A tyrosine on a surface loop marks one end of this site on the bacterial protein 4-amino-4-deoxychorismate synthase anthranilate synthase (Subunit II). From there the site runs across a largely hydrophobic patch of strands to loops bearing charged residues. The binder is a 64-residue helical minibinder. Every effect described here rests on how a model rates a predicted interface, so neither structures nor outcomes are measured.

Target sequence: MIVLIDNYDSFTYNLYQFVGAYEKDIRVIRNDKITAEELLKLNPDKIILSPGPKTPDAAGHCLDIIRKVSGRIPILGVCLGHQCIGQAFGGQVIHAKELYHGKCSNISLVKNELFRDMDLNLEVARYHSLVVEYTTLPDCFDVLAMTDEGEIMAMKHKTHLTYGLQFHPESILTPNGKKIIENFVNMACEEV

Starting binder sequence: MSERERYLAEIERIYRRVVRLNRLMRRFPSKAPELKPKAVPAFMEYVEVDIELQEDEKRERAAQ

Backbone model:
Amino acid sequence: MIVLIDNYDSFTYNLYQFVGAYEKDIRVIRNDKITAEELLKLNPDKIILSPGPKTPDAAGHCLDIIRKVSGRIPILGVCLGHQCIGQAFGGQVIHAKELYHGKCSNISLVKNELFRDMDLNLEVARYHSLVVEYTTLPDCFDVLAMTDEGEIMAMKHKTHLTYGLQFHPESILTPNGKKIIENFVNMACEEV
Amino acid sequence: MSERERYLAEIERIYRRVVRLNRLMRRFPSKAPELKPKAVPAFMEYVEVDIELQEDEKRERAAQ
Repeated sequence: MIVLIDNYDSFTYNLYQFVGAYEKDIRVIRNDKITAEELLKLNPDKIILSPGPKTPDAAGHCLDIIRKVSGRIPILGVCLGHQCIGQAFGGQVIHAKELYHGKCSNISLVKNELFRDMDLNLEVARYHSLVVEYTTLPDCFDVLAMTDEGEIMAMKHKTHLTYGLQFHPESILTPNGKKIIENFVNMACEEV
Repeated sequence: MSERERYLAEIERIYRRVVRLNRLMRRFPSKAPELKPKAVPAFMEYVEVDIELQEDEKRERAAQ
């Protein structure tokens, strides 16, 4: 069973559909309708944090969920969810160089299980005005992709199955984005 | 030295530089404007060599 934490996102339906191709038992829960403790009791196989408006401070329980659940249950954060992951571990969320509204960037991905069996040179859709600041990124993260201007596009916690993507794998403008979702959904869970 | 061994050695060298630059920026935030222009290209070089290694390994597996 996968929990999709909905950050009141206009595109949550697209993310739900991509996950649904690989896992049928999906529970969509708004970011303010479940606590970290309730989520641990529910014990999902995986958690996905959706895109959404505003900032990590305004994303309901997302920061607390990440702080308490990371390392116990695999987490994938998309756009706002990625920013919540960075901030939960002490990173700074700052304004992007530009406002990205349906624009694409070409990125190169560091080898990782999240990107298994796909082309590591990828065109990605961006819909954001905020980024996790590279220069203050906590040492517990590896950067998996960055723009030429130094904006983080993907990251992984060094010892937890906790991943962040600044871009939108669920967008039609991100070719092969569903492969990333497949890889996360089919990924082995945290070991005891 | 084989081509794979050369790539592995180069990846290790570049990775150590990326890690060092990242830790310096985190430890000394006032130096971040000086260090970021070095760290971003170092990361780009790291990812390029890492991809080249993966493509070479794929070609070698396909030829077997």

At the start, binder residues N22, M25, A39 and V40 surround that tyrosine, target Y134. Along the binder's second helix, F43 and M44 lie against the target strand carrying M146, and Y46, V47, D50, I51 and Q54 follow the target from S108 to K111. Each variant is compared with the parent sequence, the best design up to that point.

N22Q lengthens a side chain on the binder's first helix, where the asparagine rests against target Y134 and hydrogen-bonds to it. Predicted affinity is much higher, and the mutation enters the parent sequence. Q22 still touches Y134, but its hydrogen bond now goes to the backbone of target F141, probably because the extra methylene lets the amide reach it. Nearby, binder Y15 gains a hydrogen bond to target D142, and binder R26 trades its salt bridge with target D139 for hydrogen bonds to the target backbone at G90 and T135.

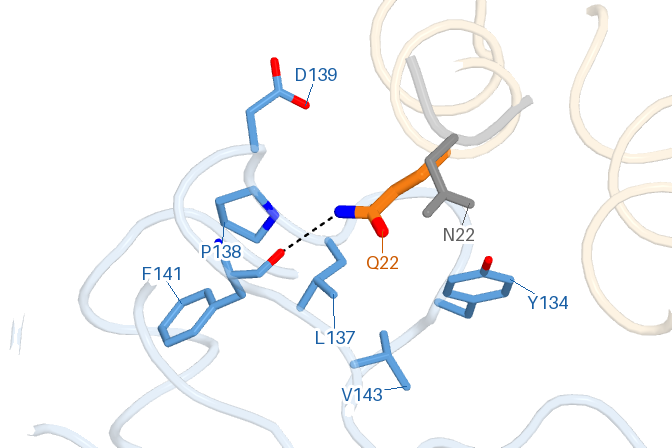
N22Q near target Y134, D139 and F141, with the old side chain in gray, the new one in orange and target residues in blue. These views use one predicted model apiece and draw its polar contacts as dashes; only those that persist from model to model count as bonds in the text.

I51R puts a long, charged side chain on the second helix in place of an isoleucine that sits against target S108 and L120. The variant comes out far behind in the prediction. R51 only grazes target N121, binder V47 loses target L109, and the hydrogen bonds to target F141 and G90 disappear. Arginine seems a poor substitute for compact hydrophobic packing against a leucine.

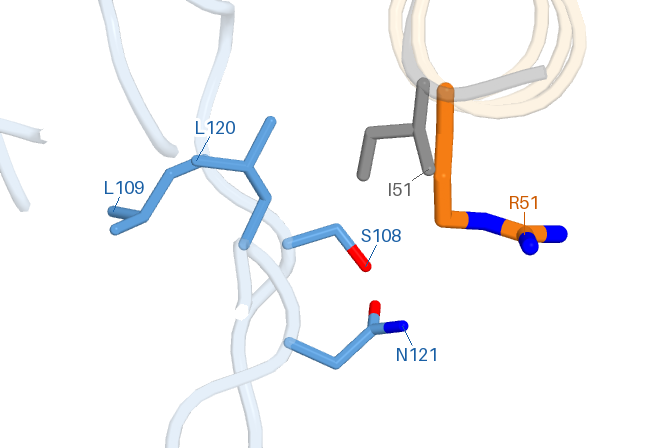
I51R beside target S108, L120 and N121.

D50N removes the charge from a binder aspartate that hydrogen-bonds to the backbone of target K111. The mutation is computed to be favorable, making the parent sequence N22Q/D50N. N50 itself loses that bond and has only faint contact with target V110 and K111. Farther along the helix, binder Q54 shifts its packing from target K111 to L120, and binder E57 forms a salt bridge with K111. The benefit may come from these neighbors settling differently.

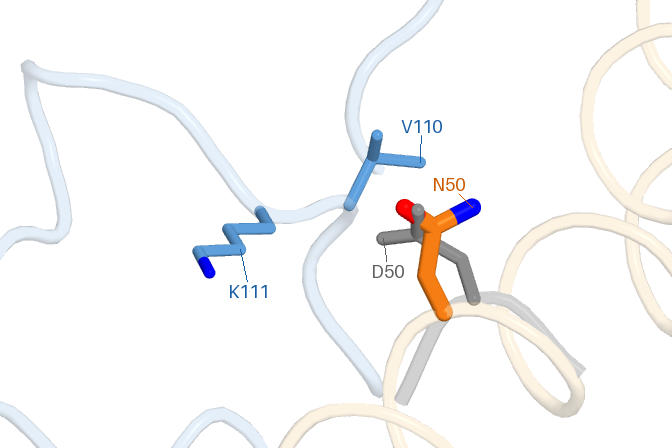
D50N next to target V110 and K111.

I51R is now made in the N22Q/D50N background, where the isoleucine still contacts target S108 and L120. Predicted affinity is lower than that of the parent sequence. The arginine again gives up both contacts for a light touch on target N121, and binder V47 comes away from target L109 and V110. A loss in both backgrounds suggests that isoleucine helps seat this stretch of helix.

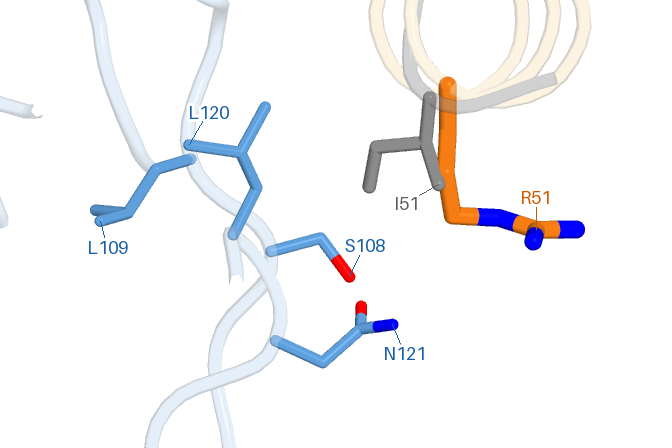
I51R with target S108, L109, L120 and N121.

R23N/I51M changes both helices. In the parent sequence, binder R23 lies against target D139 and forms a salt bridge with it, while also sitting near the positive charge of target K158. Binder I51 contacts target S108 and L120. The pair is computed to be strongly unfavorable. N23 hardly reaches D139, and M51 leans on target N121 instead of its former partners. Binder Q22 packs against target Y134 but loses hydrogen bonds to the backbone of target P138 and F141, and binder A39 leaves Y134. The lost salt bridge, the displaced hydrophobic contact or both could be responsible.

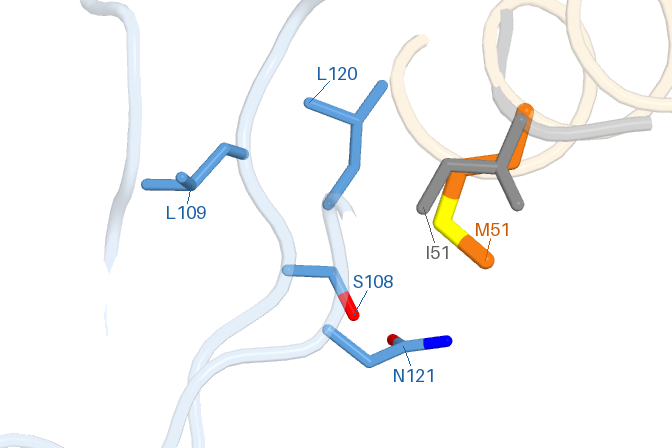
I51M, from R23N/I51M, beside target S108, L120 and N121.

V19L/Y46K enlarges a binder valine at the fringe of target D142 and K158, and puts lysine in place of a tyrosine resting on target V110. This variant falls far behind in the prediction, and the binder can no longer be placed on the target with confidence. A charge beside the hydrophobic V110 is a plausible cause, though the added bulk at binder position 19 may also matter.

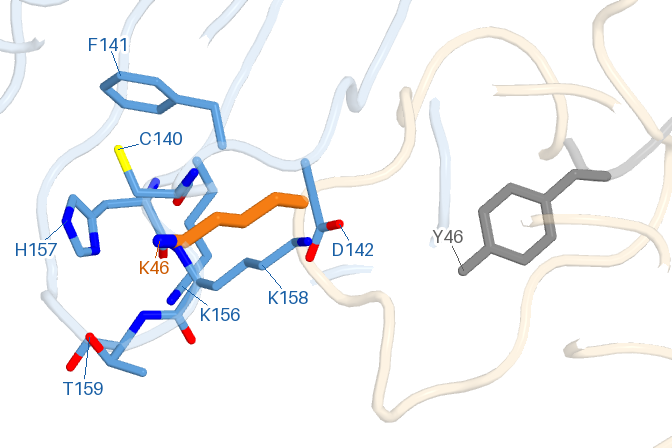
Y46K, with the variant overlaid on the earlier design's pose and target residues including F141, D142 and K158 drawn.

F43L replaces the binder ring that spans target V110 and the strand residues V143, L144, A145 and M146. Predicted affinity is much lower, and no reliable binding arrangement emerges. Leucine is hydrophobic too, so the patch probably needs the size or broad, flat shape of phenylalanine as well as its nonpolar character.

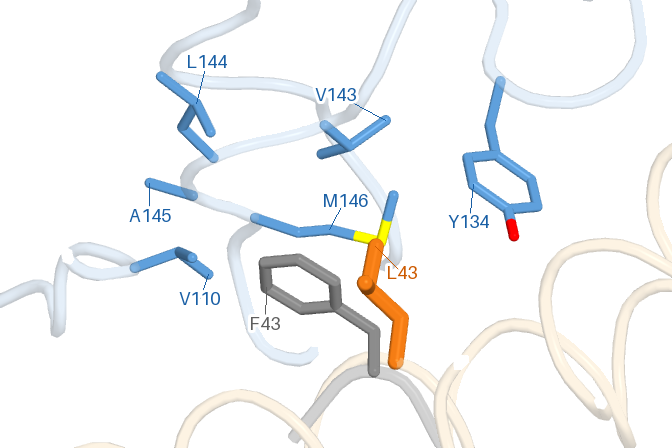
F43L among target V110, Y134 and V143 to M146.

M25Q/F43S makes two binder positions polar: the methionine lying against target Y134 and T135, and the phenylalanine over the hydrophobic strand. Together the mutations are computed to be highly unfavorable, leaving the binder's position uncertain. Serine would leave much of the patch uncovered, and glutamine may suit the tyrosine's surroundings less well than methionine. Their separate costs cannot be read from this variant.

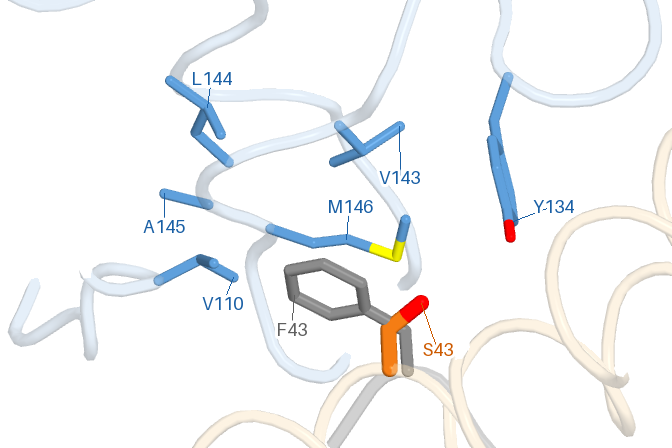
F43S, with the variant overlaid on the earlier design's pose, shown with target V110, Y134 and V143 to M146.

R23L/K36G exchanges the binder arginine paired with target D139 for leucine, and the binder lysine lying along target T135 for glycine. The prediction puts the variant far behind the parent sequence, with no dependable complex to inspect. Leucine cannot form the salt bridge, while glycine offers no side chain for packing and tends to destabilize a helix. Either mutation could account for the loss.

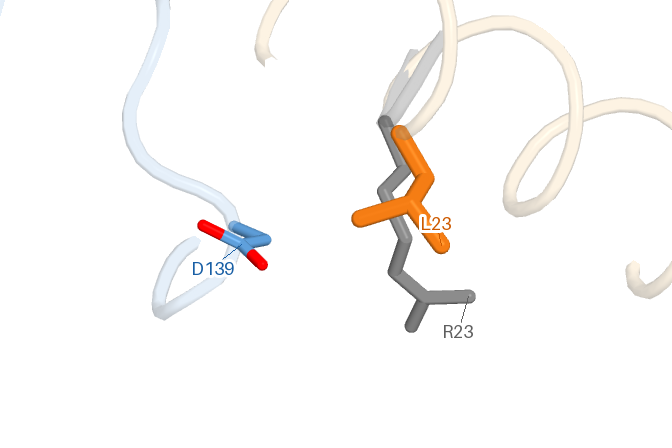
R23L, from R23L/K36G, beside target D139.

F43A leaves only a methyl group where the binder's ring contacts target V110 and V143 to M146. Predicted affinity is far lower, and the model finds no convincing placement for the binder. Taken with the leucine variant, this suggests that F43 anchors the interface by filling a space that smaller side chains cannot.

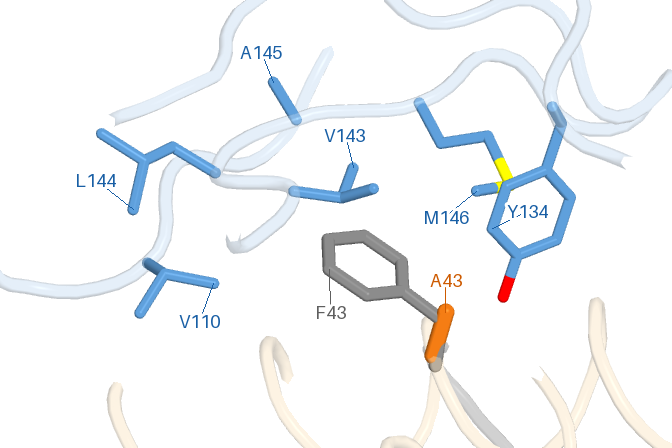
F43A overlaid on the earlier design's pose, with target V110, Y134 and V143 to M146.

K36Y introduces an aromatic ring where the binder lysine touches target T135. The mutation is computed to be strongly unfavorable. Y36 does make contacts, packing against target Y134 and T135 and hydrogen-bonding to the backbone of target E149 and G150, and binder Q22 gains packing on Y134. However, binder A39 and V40 both lose Y134. The new ring may crowd them away from the target's tyrosine, at a cost its own contacts do not repay.

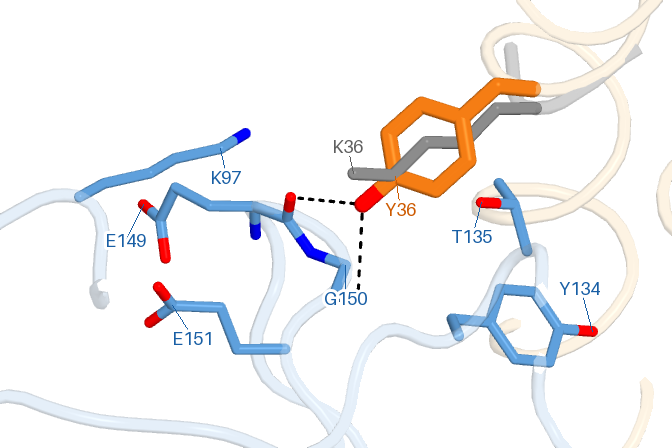
K36Y near target Y134, T135, E149 and G150.

Y46L/V47A shrinks two adjacent binder residues, the tyrosine on target V110 and the valine touching target S108, L109 and V110. The variant comes out ahead in the prediction, and both mutations join N22Q/D50N in the parent sequence. L46 keeps the V110 contact, while A47 touches only S108. Binder N50 now packs against V110 and hydrogen-bonds to the backbone of target K111, and binder Q54 gains a hydrogen bond to the backbone of target M118. Smaller side chains may let the helix settle closer to these loops, but neither mutation is tested alone.

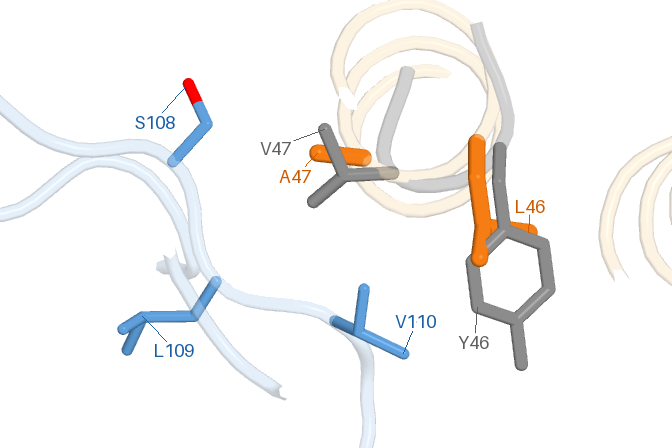
Y46L/V47A beside target S108, L109 and V110.

V19D places a negative charge on the first helix, where the valine makes only marginal contact with target D142 and K158. Predicted affinity is much lower, and the binding geometry is unresolved. Repulsion from D142 may outweigh any attraction to K158, and aspartate is also costly to shield from water. The valine's sparse contacts do not by themselves explain so large a loss.

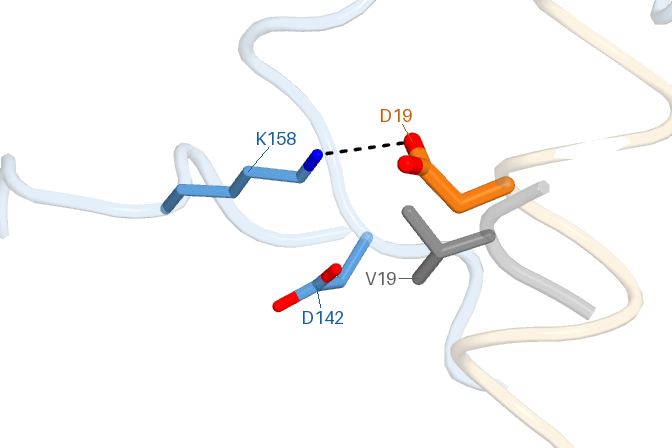
V19D near target D142 and K158.

L46E swaps the binder leucine resting on target V110 for glutamate. It is computed to be very unfavorable, with no trustworthy pose from which to read new contacts. A valine offers a carboxylate nothing in return for the water it displaces. The result fits a preference for uncharged packing here, as does the earlier variant containing Y46K.

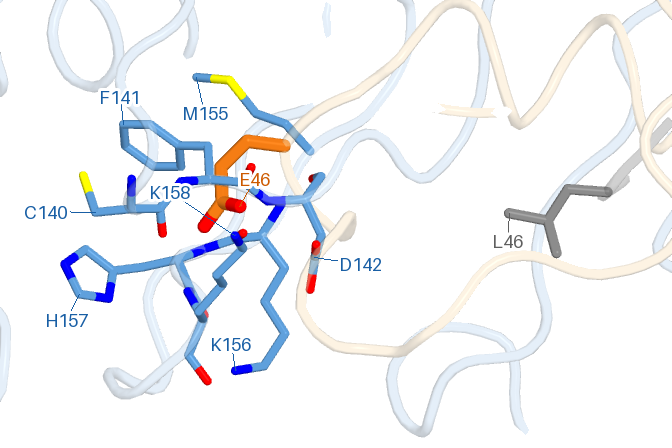
L46E overlaid on the earlier design's pose, with target residues including F141, D142, K156 and K158.

E12A/K58R changes a binder glutamate that has no consistent target partner and a binder lysine that forms a salt bridge with target D119. Predicted affinity is essentially unchanged, and the parent sequence is retained. Neither A12 nor R58 holds a persistent contact with the target. The salt bridge at this edge probably contributes little, although the two mutations could offset each other.

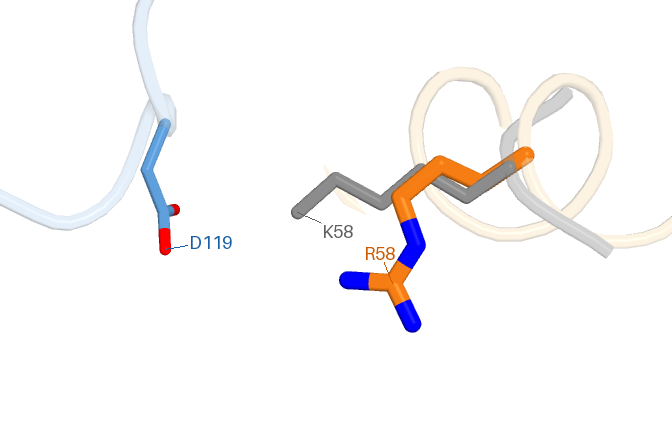
K58R, from E12A/K58R, near target D119.

The best design overall is N22Q/Y46L/V47A/D50N. Its predicted affinity is much higher than that of the starting binder, and its interface is modelled with confidence.

Final binder sequence: MSERERYLAEIERIYRRVVRLQRLMRRFPSKAPELKPKAVPAFMELAEVNIELQEDEKRERAAQ

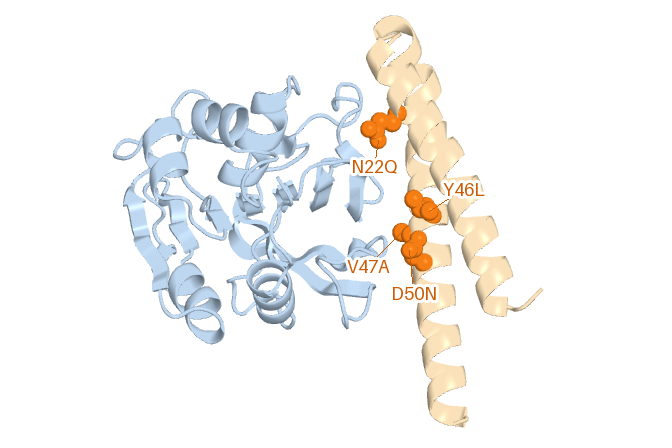
The whole final complex, with the target in pale blue, the binder in pale orange and the side chains of N22Q/Y46L/V47A/D50N as orange spheres.

The predictions favor a binder with phenylalanine at position 43, covering target V110 and the strand from V143 to M146. Around target Y134, they favor glutamine at binder position 22, long enough to reach the backbone of target F141, with binder M25, A39 and V40 packed against the tyrosine. Toward the other end, they favor isoleucine at binder position 51 against target S108 and L120, the smaller nonpolar pair of leucine and alanine at 46 and 47, and neutral asparagine over aspartate at 50.

They disfavor smaller side chains at binder position 43, a charge at 46, arginine at 51, aspartate at 19 and tyrosine at 36. Keeping binder R23 and M25 is also the safer choice, though the evidence for both comes only from paired mutations.